User: The target is CRISPR-associated protein Cas2 from Spirochaetales.

Target sequence: MFVSIALDPGSEERARELSNLLAQYGFEKIQRGLWESAIVSPATLSRVKRDLDRATDAFDRIRIYQFPLEGTLVLSTLKDKKWRRLVARGGQEKTISVQTTRIVKRK

Starting binder: MTEENKRSFREVLLAFLAKTQNAQRVAEENGATDETEVEFYLDAGGESEPVIMTYGMVKYFRRVARMFLAQL

In silico complex, binder last:
């Protein structure tokens, strides 16, 4: 499967540690905080998620985007040391989301 | 991949492009840099939390989605 990983590290030291970890798994840096691999097994992804959790604290955030999984897009977010999962599926959509877009003022 | 799974995935990619087109437009209208965060919804299937991406990530994921769509 194709996997992209977005890193939001809490410090420069953490950024280096997470970058080294992803490089060891064969991920390629595409831009600052964004890594990808086109060849990731489910078992490898599970190991990556475990190692990322172990290497992070509450000041770090990570998002994992999985393409394609049986006609779905899967997003996994690590925040506050907890994984949350979103699955986008073809077919029925209940909400028109274009009206909820906003700029996030965080910095 | 089955023909049914291809059709389903095409729908996901087209919906993703439609949703991210608005996110891209809003970011551009506000003079976003690649580091500017945009909040929008991708999910219709049970999760209510918004997706937050930087403008740089929106552009990247739109390129990825178009790449997969071209292969179907």
């Amino acid at each position: 499967m194709f996997v992209s990983i977005a890193l939001d590290p809490g410090s420069e030291e953490r950024a280096r540690e997470l970058s080294n970890l992803l490089a060891q798994y064969g991920f390629e840096k595409i831009q600052r905080g964004l890594w990808e691999s086109a060849i990731v097994s489910p078992a490898t992804l599970s190991r990556v998620k475990r190692d990322l959790d172990r290497a992070t604290d509450a000041f770090d955030r990570i998002r994992i985007y999985q393409f394609p999984l049986e006609g779905t897009l899967v997003l996994s977010t690590l925040k506050d040391k907890k994984w949350r999962r979103l699955v986008a599926r073809g077919g029925q959509e209940k909400t028109i989301s274009v009206q909820t877009t906003r700029i996030v003022k965080r910095k | 991949m089955t023909e049914e799974n291809k059709r389903s995935f095409r729908e996901v990619l087209l919906a993703f492009l439609a949703k991210t087109q608005n996110a891209q437009r809003v970011a551009e209208e506000n003079g976003a840099t690649d580091e500017t965060e945009v909040e929008f919804y991708l999910d219709a299937g049970g999760e209510s939390e918004p997706v937050i991406m930087t403008y740089g990530m929106v552009k990247y994921f739109r390129r990825v989605a178009r790449m997969f769509l071209a292969q179907l």

Every structure and outcome here reflects a prediction model's view of the interface, not a laboratory measurement.

Does the binder variant Met1Phe/Glu35Leu/Phe40Tyr retain, exceed or fall short of the starting design's predicted binding?

Reply: It falls short. Originally, binder Met1 rests on target Pro68, Glu35 forms a salt bridge with target Arg32, and Phe40 lies against target Thr101. Leucine cannot keep that bridge, but the variant has no reliable placement, so the cause is uncertain. The start remains the working design.

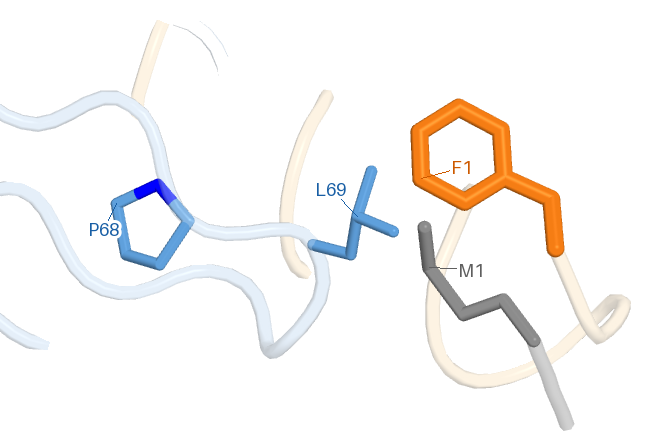
Met1Phe near target Pro68 and Leu69, with the old side chain gray, the new one orange and target residues blue. Dashes in these pictures mark polar contacts in a single prediction; the text follows the consensus of the predictions, so the two can differ.

User: Would Ser8Gln/Ala23His/Tyr41Leu help or hurt the modelled interaction?

Reply: Neither, really, so it is not kept. The larger His23 reaches target Val98, Gln99 and Thr100, while position 41 stays peripheral. Losses may offset that gain, including hydrogen bonds from binder Ser8 and Asn22 to target Gly71 and Thr101, respectively.

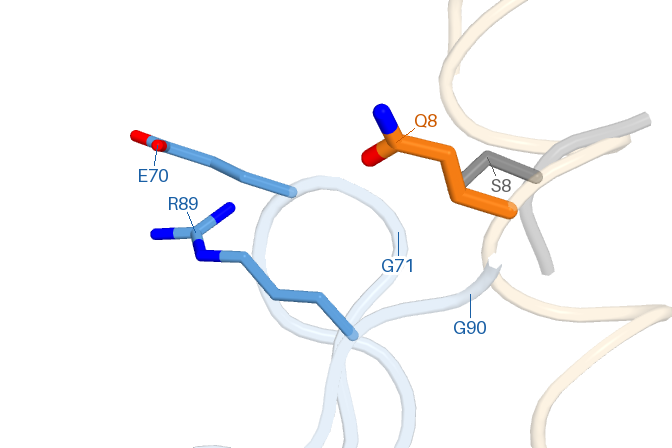
Ser8Gln with target Glu70, Gly71, Arg89 and Gly90.

User: Is the target predicted to be bound less tightly after Ala18Leu/Glu37Asp/Tyr60Leu?

Reply: Yes, less tightly, and no dependable complex emerges. Binder Glu37 pairs backbones with target Val104, which aspartate could also do. Tyr60 hydrogen-bonds to target Ser4 and Glu36, which a leucine side chain cannot, making that mutation a plausible contributor.

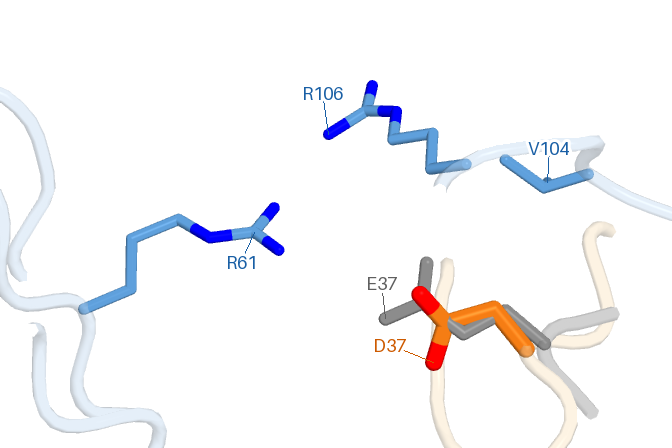
Glu37Asp overlaid on the earlier pose, with target Arg61, Val104 and Arg106.

User: How does Lys19Ala/Val38Thr/Ile52Pro compare with the working design in predicted binding?

Reply: It falls short, with no clear docking position. All three original residues only graze the target, so their contacts explain little. Proline lacks a backbone NH and may disrupt the binder's second strand.

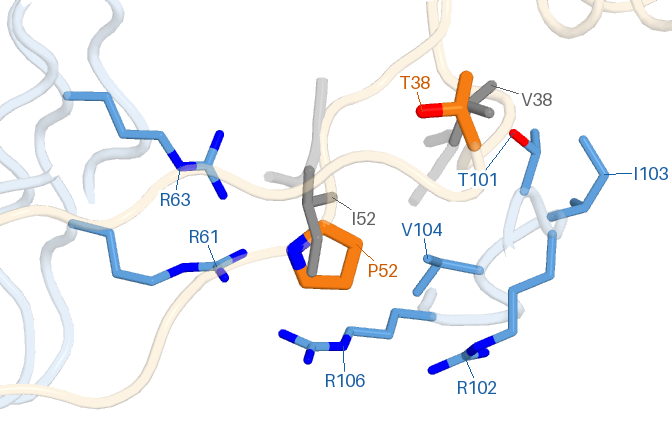
Ile52Pro and Val38Thr overlaid on the earlier pose, near target Arg63 and Thr101 through Val104.

User: Would Val12Trp/Glu35Trp/Ala44Gln be expected to help or hurt?

Reply: Hurt. Val12, on the binder's first helix, nestles against target Leu73, Ala88 and Arg89, where tryptophan may be too bulky. The charge at binder position 35 also disappears. The variant cannot be placed confidently, so both explanations are tentative.

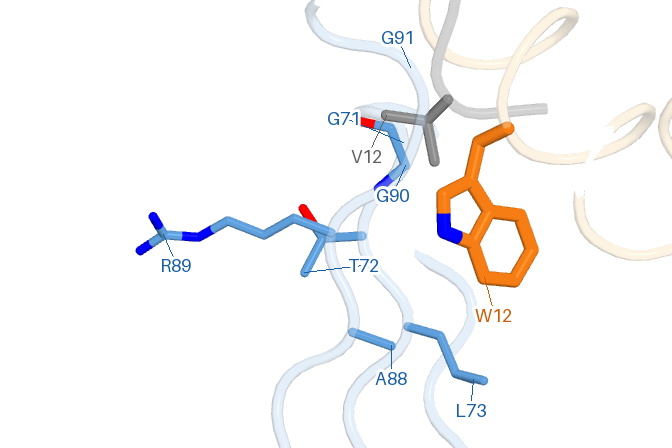
Val12Trp with target Leu73, Ala88 and Arg89.

User: Does predicted binding weaken after Val12Ala/Tyr60Asp?

Reply: Yes, it weakens, and the binding geometry becomes uncertain. Alanine offers less surface to target Leu73, while aspartate removes the ring lying on target Ile30 and Leu34 and could repel target Glu36. Either mutation might be responsible.

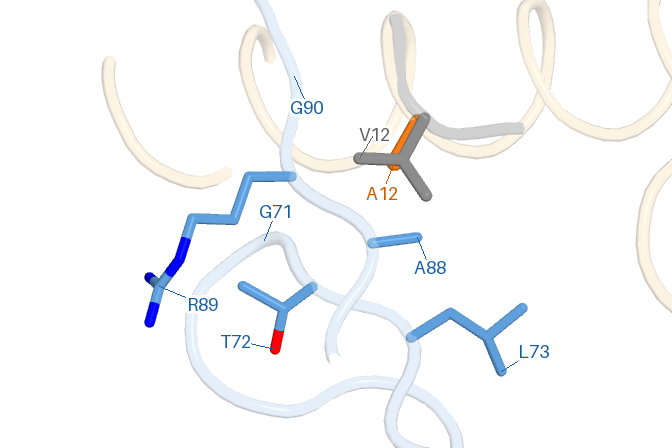
Val12Ala overlaid on the earlier pose, with target Leu73, Ala88 and Arg89.

User: Does Ile52Val/Phe61His retain, exceed or fall short of the working design's computed binding?

Reply: It falls short, without a trustworthy pose. Phe61, on the binder's second helix, sits among target Ser4, Leu34, Tyr65 and Phe67. The more polar histidine probably suits this largely hydrophobic patch poorly, though its effect is not isolated.

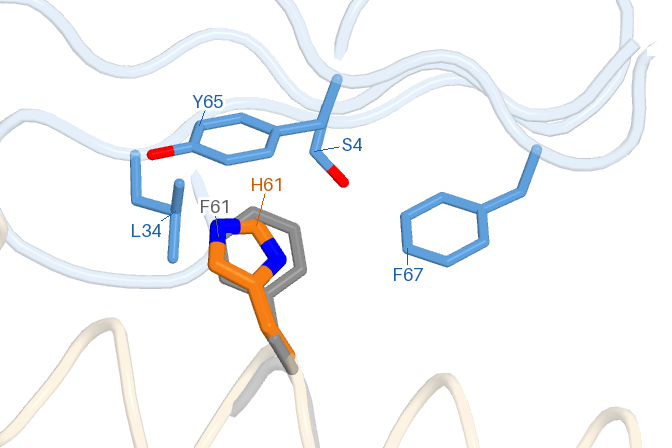
Phe61His overlaid on the earlier pose, with target Ser4, Leu34, Tyr65 and Phe67.

User: Would Glu47Arg/Ala65Ile/Phe68Leu help or hurt the predicted interaction?

Reply: Help, greatly, and this becomes the working design. Binder Phe68 touches target Phe2, Phe67 and Pro68, whereas Leu68 keeps only Phe67. Neither Arg47 nor Ile65 makes steady contact. Elsewhere, binder Phe16 gains packing with target Tyr65, Met57 with target Leu34, and the Gly56 backbone hydrogen-bonds to target Gln31. Together, the mutations may seat the helices better.

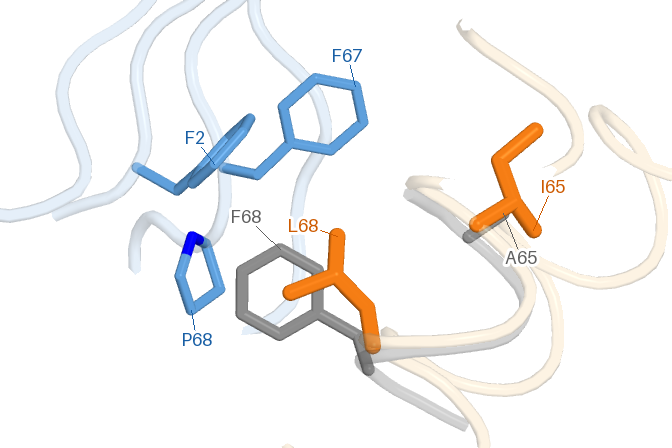
Phe68Leu and Ala65Ile with target Phe2, Phe67 and Pro68.

User: Should we expect looser binding after Asn22Asp/Arg62Ile?

Reply: No, the prediction is tighter, and both mutations carry forward. Binder Asp22 keeps the asparagine's hydrogen bond to target Thr101, and position 62 has no stable target contact before or after. The contacts do not explain the gain.

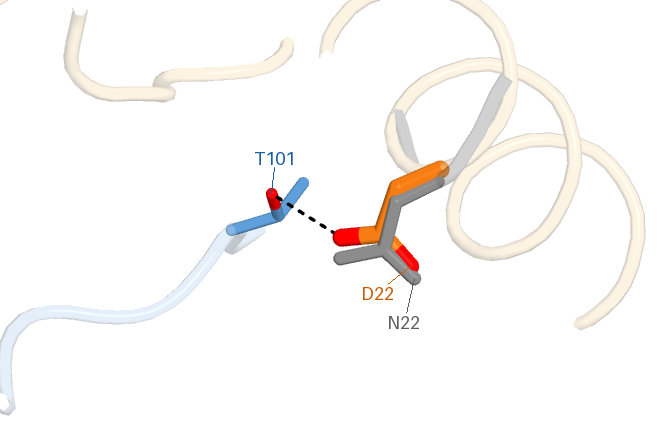
Asn22Asp beside target Thr101.

User: Does Thr33Asp/Ile52Val/Ala70Ser match, exceed or fall short of the working design's predicted binding?

Reply: It roughly matches it and is not adopted. Binder positions 33 and 70 make no steady target contact. The shorter Val52 loses packing with target Val104, and two contacts elsewhere, with target Tyr65 and Gln31, lapse at little apparent net cost.

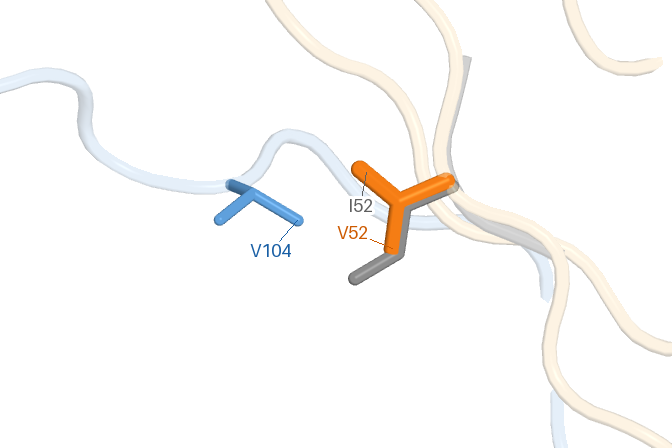
Ile52Val beside target Val104.

User: Would Phe9Ala/Ile52Val help or hurt in the model?

Reply: Help, and both join the working design. Binder Phe9 lies against target Phe67, Gly71 and Thr72, while alanine only brushes Gly71. However, binder Ser8 now packs against that glycine, and Val52 keeps its contact with target Val104. Removing the ring may let the first helix settle closer. Val52 also appears in the previous, neutral variant, which points toward Ala9 without isolating it.

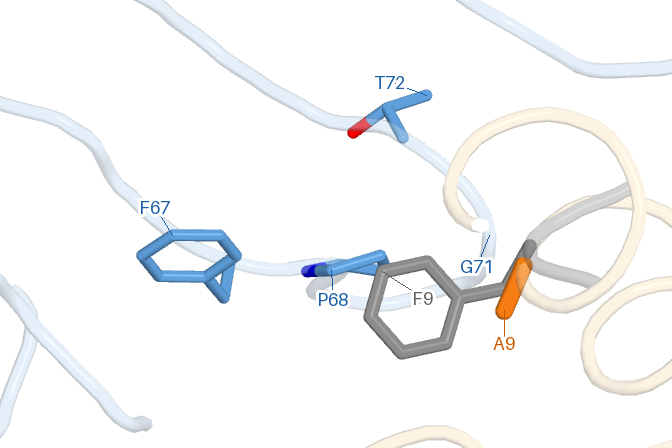
Phe9Ala with target Phe67, Pro68, Gly71 and Thr72.

User: Is the target predicted to be held less tightly after Val12Ser/Arg47Gln?

Reply: Yes, far less tightly. Binder Ser12 hydrogen-bonds to the backbone of target Leu73 but gives up valine's packing with target Leu73, Ala88 and Arg89. Since binder Arg47 hardly touches the target, losing that nonpolar fit is the likelier cause.

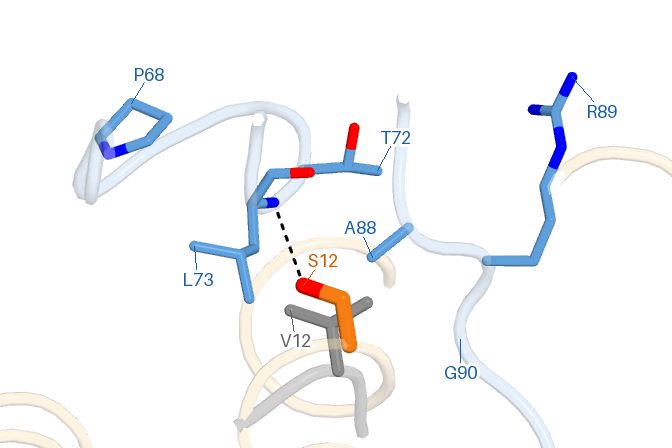
Val12Ser with target Leu73, Ala88 and Arg89.

User: Where does Glu4Arg/Leu42Arg stand against the working design's computed binding?

Reply: It falls far short. Leu42, on the binder's first strand, lightly touches target Leu75 and Leu86. Its replacement puts a positive charge near target Arg102, suggesting repulsion. Binder Arg4 makes no steady contact, and Ser8 loses its hydrogen bonds to target Gly71 and Gly90.

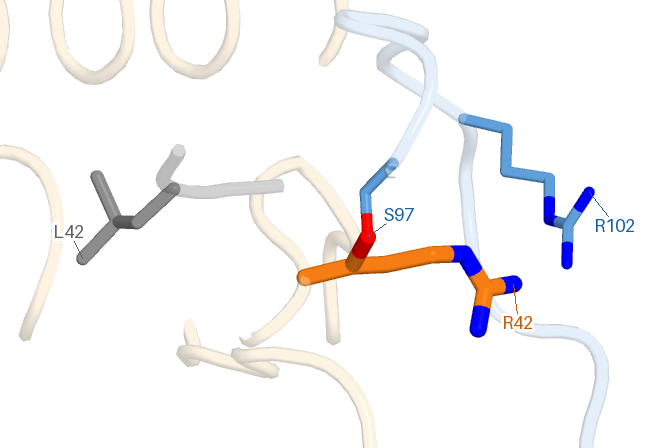
Leu42Arg with target Ser97 and Arg102, the old binder overlaid on the new pose.

User: Would Asn30Leu/Val51Trp/Met53Glu help or hurt predicted binding?

Reply: Hurt, badly. Binder Leu30 still meets target Ile103, Trp51 gains packing with target Arg63, Tyr65 and Leu75, and Glu53 forms a salt bridge with that arginine and a hydrogen bond with that tyrosine. But binder Leu13, Phe16 and Asp22 each lose a contact, so added bulk and charge on the second strand may displace the first helix.

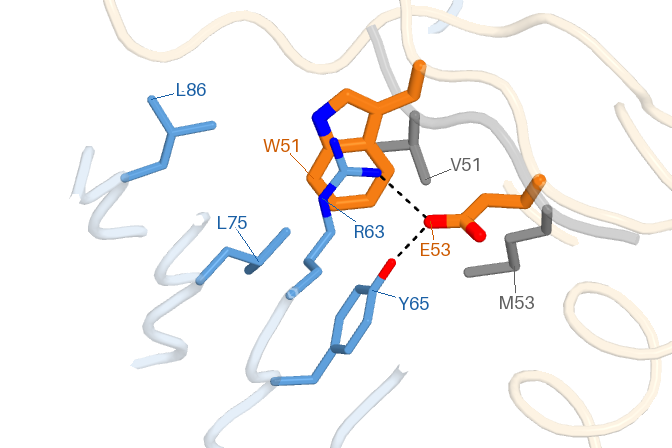
Val51Trp and Met53Glu with target Arg63, Tyr65, Leu75 and Leu86.

User: Does the modelled grip loosen after Glu39Asp/Leu42Gln?

Reply: Yes, by a lot, though local contacts hardly explain it. Binder Asp39 keeps the backbone pairing and salt bridge with target Arg102, and Gln42 still skims target Leu75 and Leu86. A polar amide may suit those leucines poorly, and contacts elsewhere with target Phe67, Ala88 and Gln31 are lost.

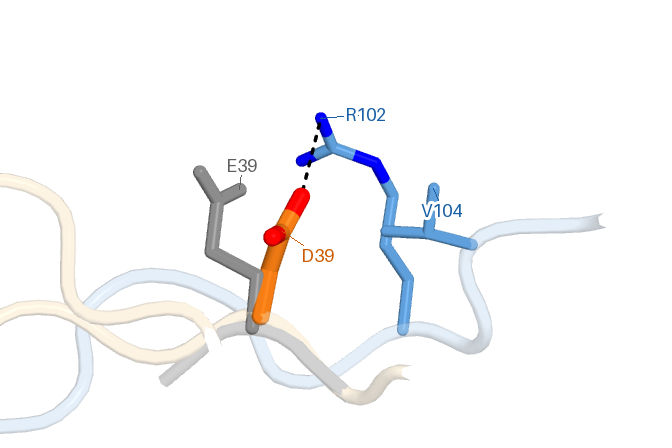
Glu39Asp with target Arg102 and Val104.

User: Does Leu42Tyr/Ala44Arg retain, exceed or fall short of the working design's predicted binding?

Reply: It falls far short, despite new contacts. Binder Tyr42 presses against target Leu73, Leu86 and Ala88, and Arg44 hydrogen-bonds to the backbone of target Arg89. Meanwhile, binder Gly56 loses its bond to target Gln31, and Tyr60 its packing with target Ser4. The larger side chains may shift the binder out of its fit.

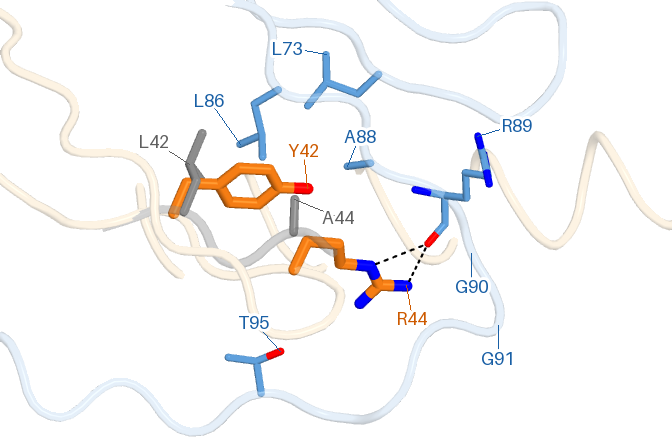
Leu42Tyr and Ala44Arg with target Leu73, Leu86, Ala88 and Arg89.

User: Would Glu39Gln/Met53Phe/Arg63Gly be expected to help or hurt?

Reply: Hurt. Binder Gln39 preserves the backbone pairing with target Arg102 but, being neutral, loses the salt bridge, a plausible cause. Binder Phe53 meets target Tyr65 as methionine does. Glycine at binder position 63 removes only a faint contact, although it could also destabilize the second helix.

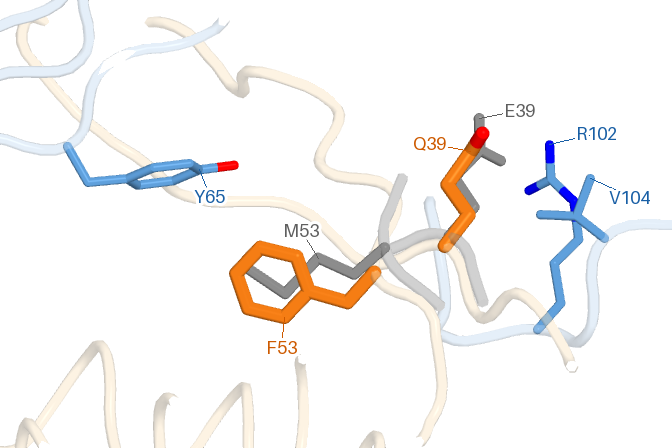
Glu39Gln and Met53Phe with target Tyr65, Arg102 and Val104.

User: Is binding predicted to be less tight after Tyr41Leu/Tyr60Val?

Reply: Yes, less tight. Binder Val60 still touches target Ile30 and Leu34 but cannot supply tyrosine's hydrogen bonds to target Ser4 and Glu36. Binder Leu41 gains packing with target Thr100 and appears in an earlier neutral variant, so Tyr60Val is the stronger suspect.

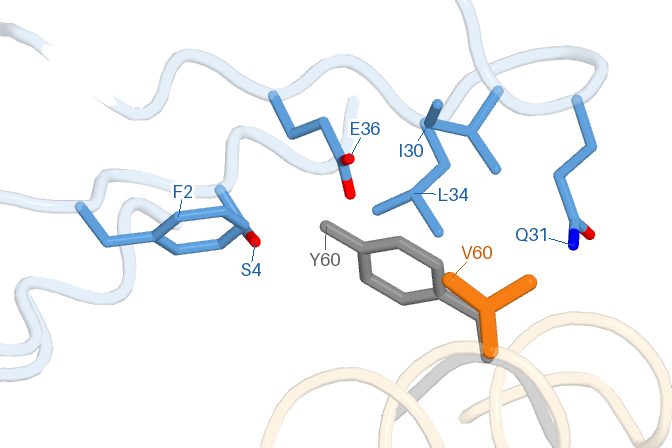
Tyr60Val with target Ser4, Ile30, Leu34 and Glu36.

User: Which design comes out best overall?

Reply: The one carrying Phe9Ala/Asn22Asp/Glu47Arg/Ile52Val/Arg62Ile/Ala65Ile/Phe68Leu. Its interface is confidently modelled, and its predicted binding is far better than the start's.

Final sequence: MTEENKRSAREVLLAFLAKTQDAQRVAEENGATDETEVEFYLDAGGRSEPVVMTYGMVKYFIRVIRMLLAQL

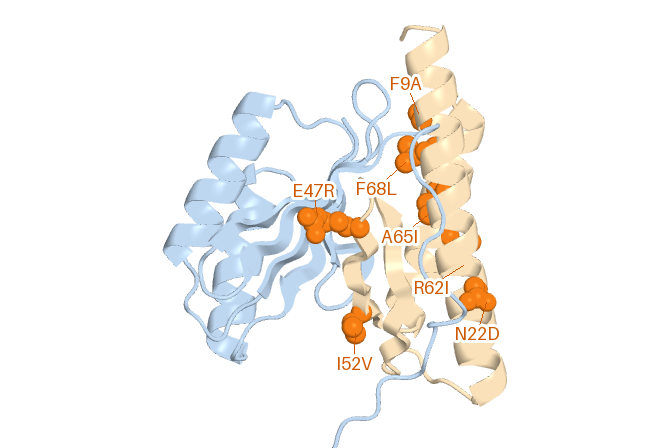
The final complex, with the target pale blue, the binder pale orange and side chains that differ from the start as orange spheres.

User: What does this target want from a binder?

Reply: The predictions favor hydrophobic packing from two helices, plus a paired strand. On the binder's first helix, they favor compact, nonpolar Val12 against target Leu73 and Ala88, Leu13 and Phe16 against target Phe67, and a small hydrogen-bonding Ser8 beside target Gly71 and Gly90.

On the second helix, they favor Tyr60, whose ring covers target Ile30 and Leu34 while its hydroxyl reaches target Ser4 and Glu36. Aromatic Phe61 meets target Tyr65 and Phe67, and aliphatic Val64 and Leu68 cover target Phe2 and Phe67.

On the first strand, binder Glu37 and Glu39 pair backbones with target Val104 and Arg102, and their negative charges complement target Arg106 and Arg102. Modest nonpolar side chains appear preferable at binder positions 42 and 44.

The predictions disfavor variants that replace binder Val12, Leu42, Tyr60 or Phe61, put proline in the second strand, or bring positive charge near target Arg102. Because the mutations come in groups, these individual preferences remain inferences. Overall, the predictions favor preserving the fit across the whole interface over adding bulk for extra local contacts.